User: How can a small helical binder hold a patch where greasy and aromatic side chains lie among charges and exposed backbone? The target is the Spo0A C-terminal domain-containing protein from Bacillota, and the binder has 64 residues.

Target sequence: MGSRRAVAVEYLLSLGFKPGNSGFYYLSDLITMRLSGEEIAPLSTCGYPKVGRKYKKSAATVDKSIQNAISGAWMRGDIDTLYLQFGNTVSSDRGKPGNLQFVFQACENLRCSRISGSGNEK

Starting binder: SKEEERELRLKIRFLRGQIEWAEEELKSGRVKDPEDRKLYKERIEELKKKLERAKRRLEEVLSQ

The predicted pose of the binder on its target:
């Protein structure tokens, strides 16, 4: 439904994603699907085909568009925010998360912020 | 404190990873547009400044 997607959209905007990037919308859908309990992994055989059918795009196009969107956010987003939200995901790879890793961490971050209480209150 | 030391070490690793990634994007030729290349260079400079700040803070914490 729209409220979960609106939450995903707002979150991605806060990280530095641009709405004009098609990968932005693909990520919004994948995050929404996972928050709703729908299976998205593995991306190549599950999440990407599901998104691709909606937007009439190949799984490869969906994959590439998401990679580009994340790279854009990593170039434009607030460095401290990216560290706080994703610092634990980039330790050994190419300095930014892979597509599935990003979606899973984004969902975890959203669940923690939506569940009020003493999460990381320091 | 040991918590601050751990946090600084994690931040330093994160910043270095971002710098390495962005430098590889420029070196690889994947970023061709001159305006995009300028943005990458500016981002790398910003990251390096934050990295130096974090390193100085870590040295202060360790020098107790």
């Amino acid at each position: 439904m729209g409220s979960r997607r609106a939450v995903a959209v707002e979150y991605l905007l806060s990280l530095g994603f641009k709405p004009g990037n098609s990968g932005f919308y693909y990520l919004s859908d994948l995050i929404t699907m996972r928050l709703s309990g729908e299976e998205i992994a593995p991306l190549s055989t599950c999440g990407y085909p599901k998104v691709g059918r909606k937007y009439k795009k190949s799984a490869a196009t969906v994959d590439k568009s998401i990679q580009n969107a994340i790279s854009g956010a990593w170039m434009r987003g607030d460095i401290d925010t990216l560290y706080l939200q994703f610092g634990n995901t980039v330790s050994s790879d190419r300095g930014k998360p892979g597509n599935l890793q990003f979606v899973f961490q984004a969902c975890e971050n959203l669940r923690c912020s939506r569940i009020s209480g003493s999460g990381n209150e320091k | 404190s040991k918590e601050e030391e751990r946090e600084l070490r994690l931040k330093i690793r994160f910043l270095r990873g971002q710098i390495e990634w962005a430098e590889e994007e420029l070196k690889s030729g994947r970023v061709k547009d001159p305006e995009d290349r300028k943005l990458y260079k500016e981002r790398i400079e910003e990251l390096k400044k934050k990295l130096e700040r974090a390193k100085r803070r870590l040295e202060e914490v360790l020098s107790q």

Expert: It has to cover the nonpolar surface while giving buried polar groups suitable partners. The binder's first helix lies against the target's Trp74 and Tyr83, its second against Met75 and Ile79, and both reach Asp80. All structures and binding changes here come from a computational model, not from measurement.

User: What happens on changing the binder's tyrosine 40 to isoleucine, in the second helix?

Expert: That is expected to reduce affinity. Both side chains rest on the target's Met75, so the contacts alone don't explain it. A broad ring may cover methionine better than a short, branched chain.

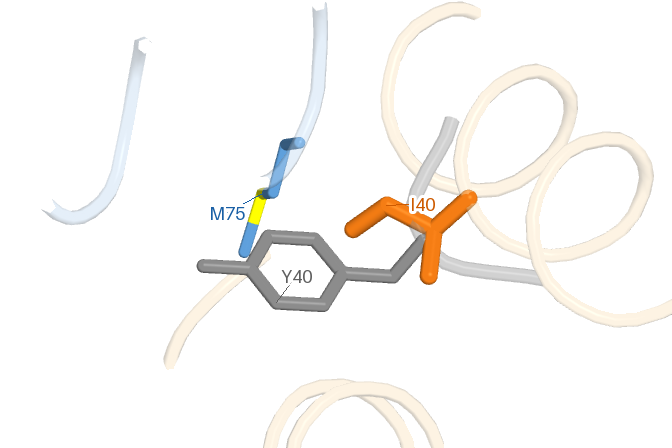
Tyrosine 40 to isoleucine beside Met75, with the old side chain gray, the new one orange and target residues blue. Each close-up shows one of several predicted models, with close polar atoms joined by dashes; the text follows the consensus of the predictions, so the two can differ.

User: And arginine 43 to tyrosine, on the same helix?

Expert: It scores far below the baseline. Arg43 hydrogen-bonds to the target's backbone at Trp74, Met75 and Gly77 while lying against Met75 and Ile79. With tyrosine, the model finds no reliable binding arrangement, probably because a lone hydroxyl cannot replace arginine's spread of hydrogen-bond donors.

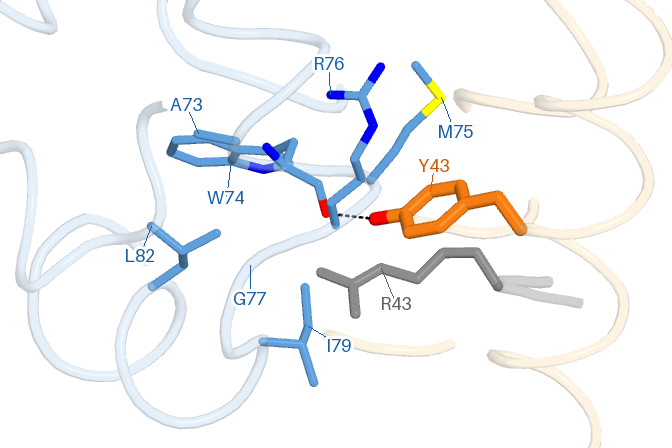
Arginine 43 to tyrosine, with the target's Trp74, Met75, Gly77 and Ile79.

User: What about leucine 10 to isoleucine, lysine 11 to tyrosine and arginine 43 to methionine together?

Expert: The combination is computed to be strongly unfavorable. Ile10 still touches the target's Tyr83, but Tyr11 trades a salt bridge with Asp80 for a hydrogen bond. Met43 keeps only the Met75 contact, and the binder shifts. No single change can be blamed.

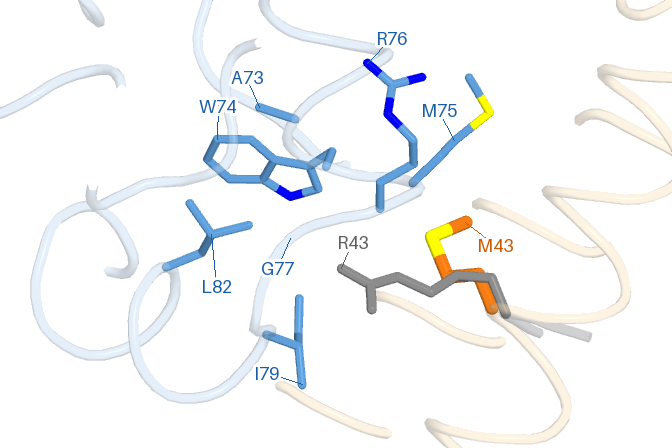
Arginine 43 to methionine, near the target's Trp74, Met75, Gly77 and Ile79.

User: Suppose the round changes leucine 10 to tyrosine, phenylalanine 14 to valine and arginine 43 to glutamine.

Expert: That design is much less likely to bind, by the model, and has no dependable placement. In the baseline, Leu10 touches the target's Tyr83, and Phe14 spans Leu82, Tyr83, Gly87 and Val90. Valine would probably cover less, but Arg43 is gone too, so the causes are entangled.

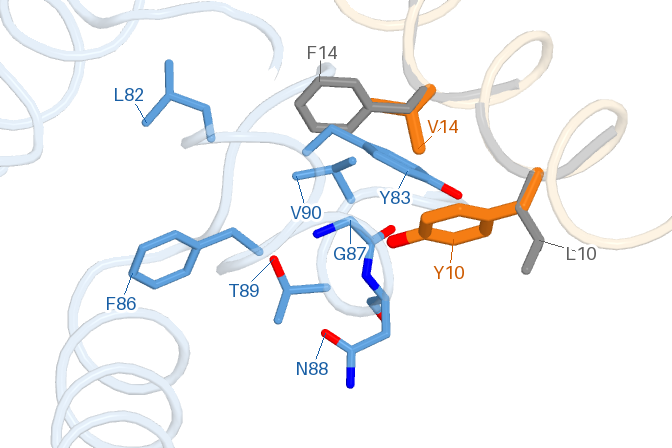
Phenylalanine 14 to valine and leucine 10 to tyrosine, laid onto the earlier pose near the target's Leu82, Tyr83, Gly87 and Val90.

User: How does glutamate 7 to tyrosine fare, early in the first helix?

Expert: It comes out far behind in the prediction. Glu7 makes side-chain and backbone hydrogen bonds with the target's Tyr83, whereas Tyr7 merely leans on it. Contacts also rearrange around the binder's Phe14 and Gln18. A ring seems a poor substitute for the carboxylate.

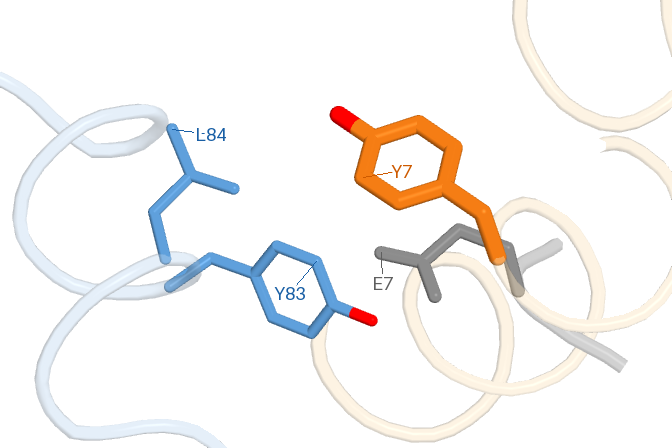
Glutamate 7 to tyrosine, beside the target's Tyr83 and Leu84.

User: What does arginine 43 to histidine do?

Expert: It is expected to reduce affinity sharply, and no convincing complex emerges. Histidine can donate hydrogen bonds, but it is short and mostly neutral, so it likely cannot span the target backbone that arginine reaches.

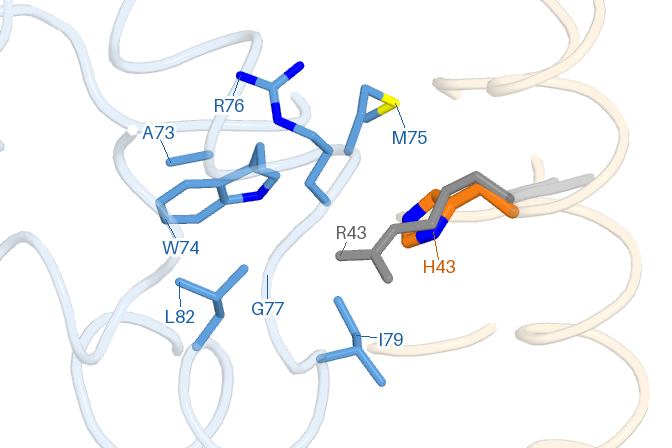
Arginine 43 to histidine, with the target's Trp74, Met75, Gly77 and Ile79.

User: And lysine 11 to glutamate, in the first helix?

Expert: This scores below the baseline. Lys11 forms a salt bridge with the target's Asp80, while Glu11 brings a negative charge close to it. Contact with Tyr83 survives and gains a backbone hydrogen bond, but repulsion plausibly outweighs that.

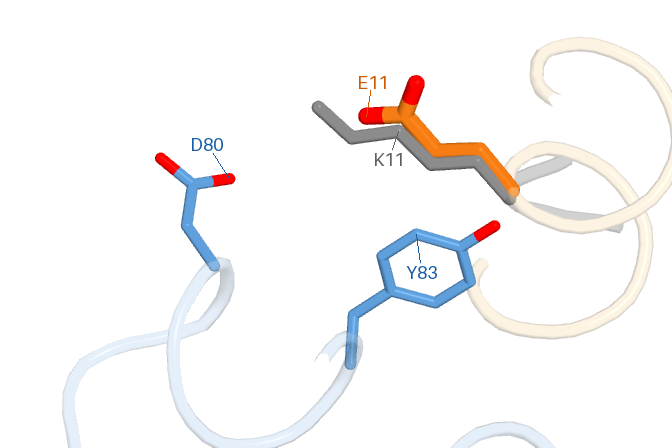
Lysine 11 to glutamate, beside the target's Asp80 and Tyr83.

User: What follows from tyrosine 40 to aspartate?

Expert: The change is computed to be very unfavorable. Asp40 still touches the target's Met75 and gains a salt bridge with Arg76, but the binder's Lys11 loses its bridge to Asp80. As with isoleucine, removing the ring may leave Met75 less well covered.

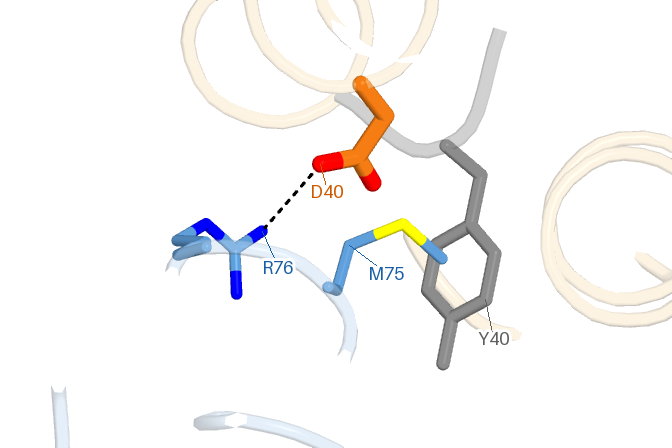
Tyrosine 40 to aspartate, with the target's Met75 and Arg76.

User: How about glutamate 3 to aspartate, glutamate 7 to tyrosine and lysine 11 to glutamate?

Expert: Together they score far below the baseline. Position 3 has no lasting target contact either way. Tyr7 keeps a backbone hydrogen bond with the target's Tyr83 but lacks the side-chain one, and Glu11 again sits near Asp80's like charge. Both were also unfavorable separately in the predictions.

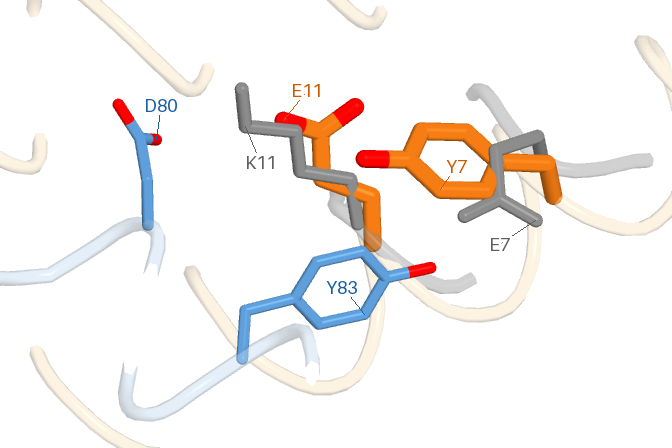
Lysine 11 to glutamate and glutamate 7 to tyrosine, near the target's Asp80 and Tyr83.

User: Take glutamate 7 to phenylalanine, lysine 11 to asparagine and arginine 43 to phenylalanine.

Expert: That set comes out behind in the prediction. Positions 7 and 11 let go of the target's Tyr83 and Asp80. Phe43 lies against Trp74, Met75 and Ile79 without arginine's hydrogen bonds, and the binder moves. A ring can evidently fit here in a shifted arrangement, though the contacts don't explain why this loss is milder than with the earlier Arg43 replacements.

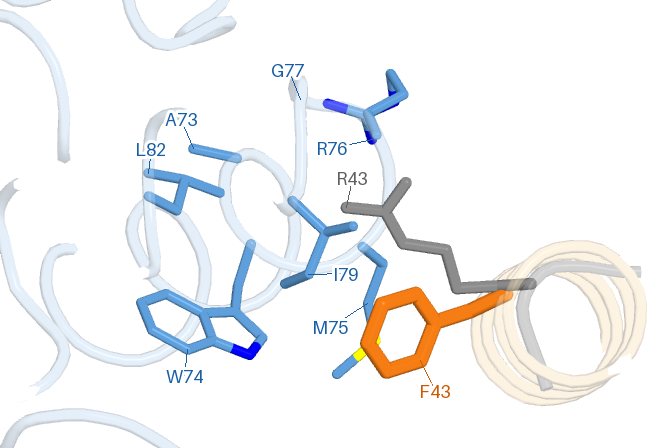
Arginine 43 to phenylalanine, near the target's Trp74, Met75 and Ile79.

User: What of glutamate 7 to threonine, glutamine 18 to lysine and leucine 47 to phenylalanine?

Expert: The model makes this variant far less likely to bind. Thr7 retains only the backbone hydrogen bond with the target's Tyr83. Lys18 reaches Trp74's backbone and Ile79, while Phe47 moves from Ile79 to Met75. The binder's Arg43 and Glu46 also leave Ile79, and Arg43 loses its bond to Trp74. The second helix appears unseated, though no change is isolated.

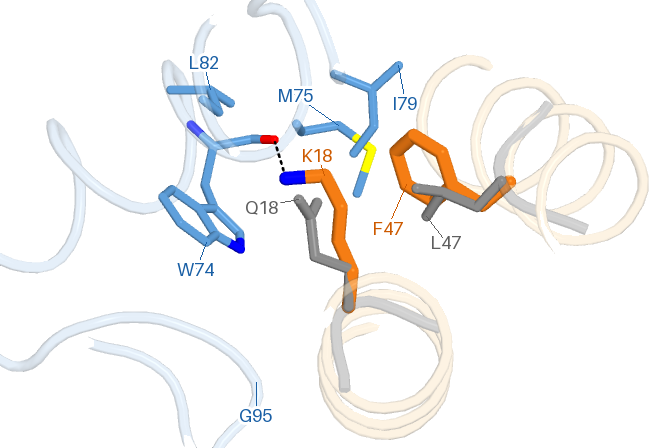
Glutamine 18 to lysine and leucine 47 to phenylalanine, near the target's Trp74, Met75 and Ile79.

User: And leucine 47 to glutamate alone?

Expert: It is expected to reduce affinity greatly, leaving the binder's placement uncertain. Leu47 sits against the target's Ile79, and a carboxylate there would presumably shed water with no charged partner to compensate.

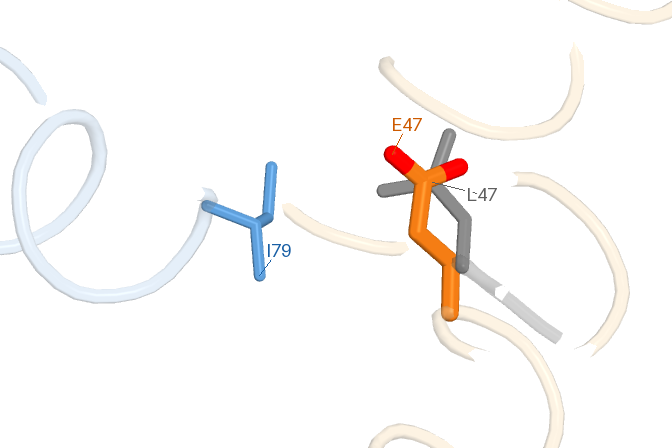
Leucine 47 to glutamate, beside the target's Ile79.

User: What happens with leucine 10 to serine?

Expert: This is expected to enhance affinity, and it becomes the new baseline. Leucine only rests against the target's Tyr83, whereas serine keeps contact and adds a hydrogen bond. Tyrosine has a polar hydroxyl as well as a ring, so a small polar neighbor may suit it better here.

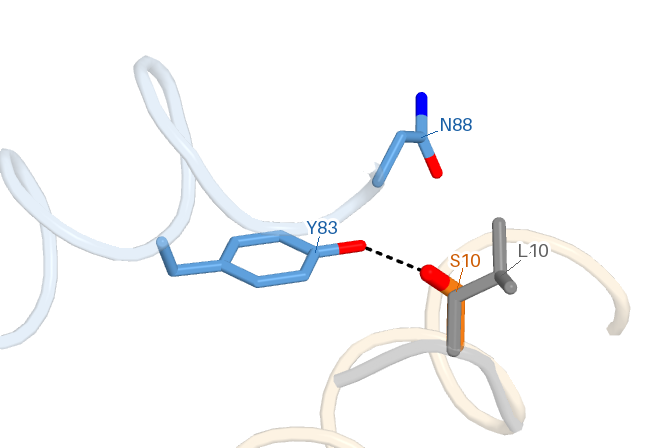
Leucine 10 to serine, near the target's Tyr83 and Asn88.

User: What about tyrosine 40 to methionine, arginine 43 to glutamate and glutamate 46 to leucine?

Expert: They score far below the new baseline, with no trustworthy docked structure. The original residues cover the target's Met75 and Ile79. Glu43 would face backbone oxygens with negative charge instead of donors, a plausible problem, but the other changes may contribute.

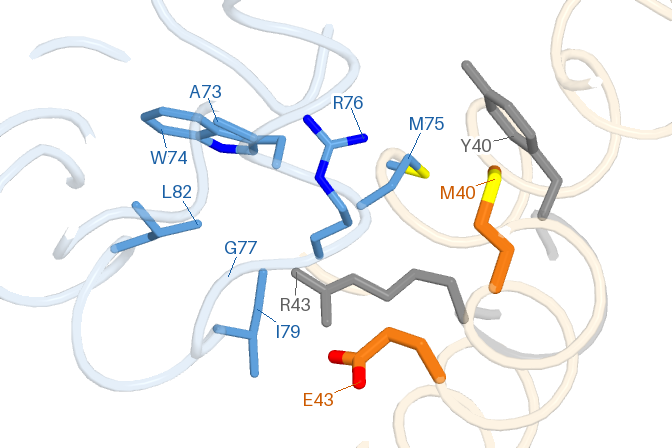
Arginine 43 to glutamate and tyrosine 40 to methionine, near the target's Trp74, Met75, Gly77 and Ile79.

User: How does glutamine 18 to methionine do, in the first helix?

Expert: It comes out ahead in the prediction and joins Ser10 in the baseline. Gln18 both touches and hydrogen-bonds to the target's Trp74 at this stage, and Met18 keeps only the packing. A flexible nonpolar chain against the indole ring is probably worth more than that bond.

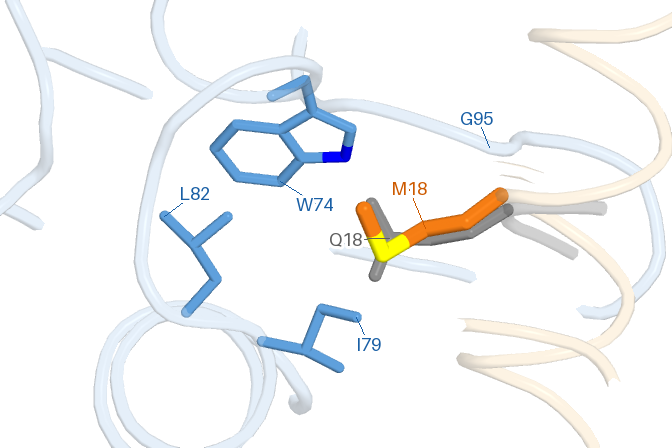
Glutamine 18 to methionine, with the target's Trp74, Ile79, Leu82 and Gly95.

User: And arginine 43 to tryptophan?

Expert: That is computed to be highly unfavorable, and the model cannot place the binder with confidence. Tryptophan is large, but its rigid ring seems unable to reproduce arginine's bonds to the target backbone.

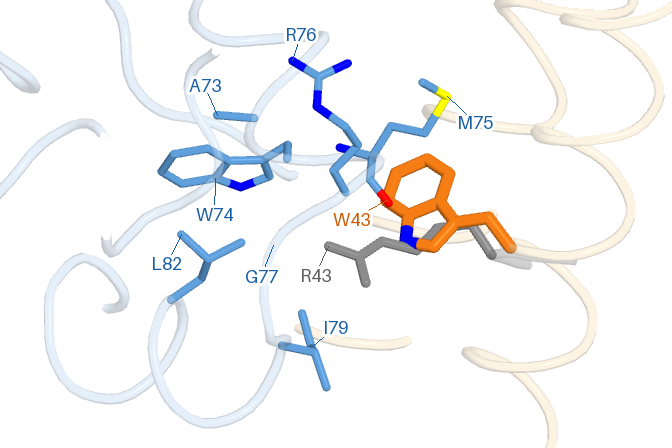
Arginine 43 to tryptophan, with the target's Trp74, Met75, Gly77 and Ile79.

User: What does leucine 39 to methionine do, in the second helix?

Expert: It scores about level with the baseline, so Leu39 stays. Either side chain only grazes the target's Met75, which suggests little is at stake in this swap.

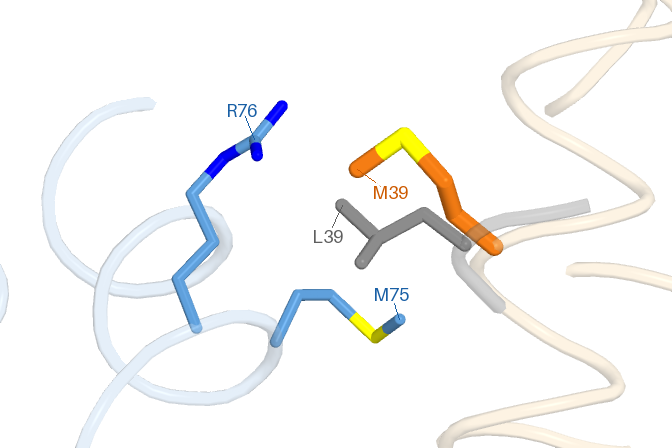
Leucine 39 to methionine, near the target's Met75 and Arg76.

User: Consider glutamate 46 to tryptophan.

Expert: The variant is less likely to bind, by the model. Both residues touch the target's Ile79, so the added bulk finds no new partner. The contacts leave the decline unexplained.

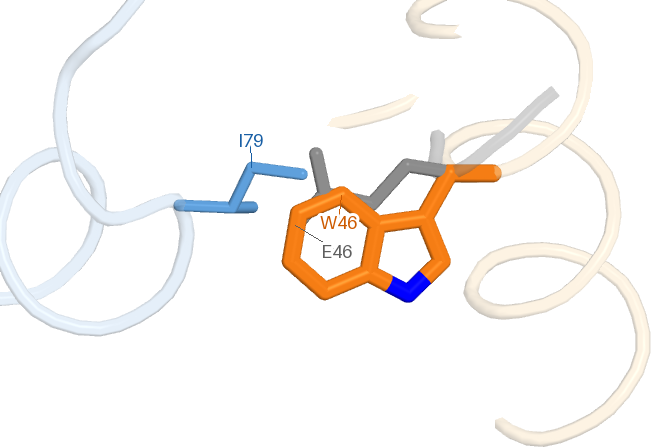
Glutamate 46 to tryptophan, beside the target's Ile79.

User: What about glutamate 7 to aspartate, arginine 16 to lysine and glutamate 20 to arginine?

Expert: The set is computed to be favorable and is carried forward. Asp7 preserves the hydrogen bonds with the target's Tyr83 and now also nestles against it. Arg20 bonds to the backbone of Ser92, a target loop residue that Glu20 hardly reached. Position 16 stays without steady contact. Either new interaction could help, but their effects are not separated.

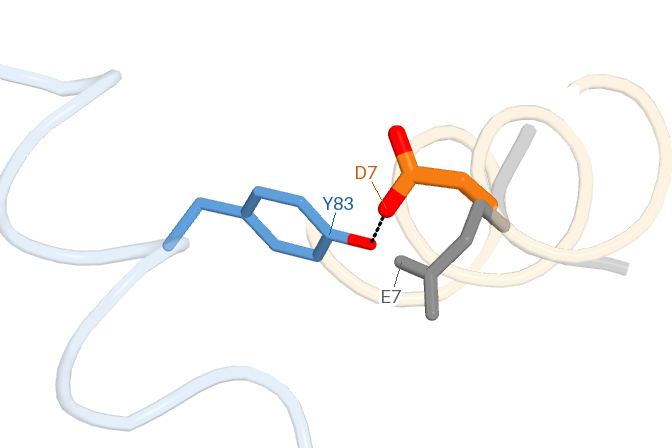
Glutamate 7 to aspartate, beside the target's Tyr83.

User: Which design is best overall?

Expert: The one carrying Asp7, Ser10, Lys16, Met18 and Arg20. It scores far above the start, with a confidently predicted interface.

Final binder: SKEEERDLRSKIRFLKGMIRWAEEELKSGRVKDPEDRKLYKERIEELKKKLERAKRRLEEVLSQ

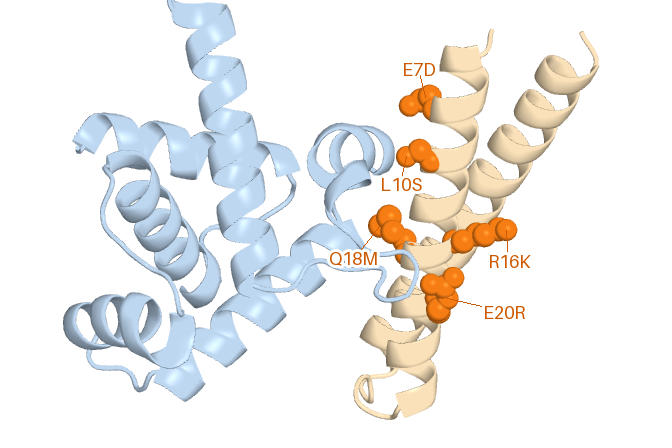
The final complex, with the target pale blue, the binder pale orange and side chains that differ from the start as orange spheres.

User: So what does this target want from a binder?

Expert: The predictions favor arginine at binder position 43, bonding to the target backbone at Trp74, Met75 and Gly77. Around it they favor a tyrosine ring at 40 against Met75 and leucine at 47 against Ile79.

On the first helix, they favor an acid at 7 and serine at 10 for the target's Tyr83, lysine at 11 for Asp80, and methionine at 18 for Trp74. The binder's Phe14 and Trp21 provide broad aromatic cover, Lys50 also pairs with Asp80, and Arg20 reaches Ser92, though none of these was changed alone.

The predictions argue against replacing Arg43, putting acids at 11, 40 or 47, and adding bulky rings at 7 or 46.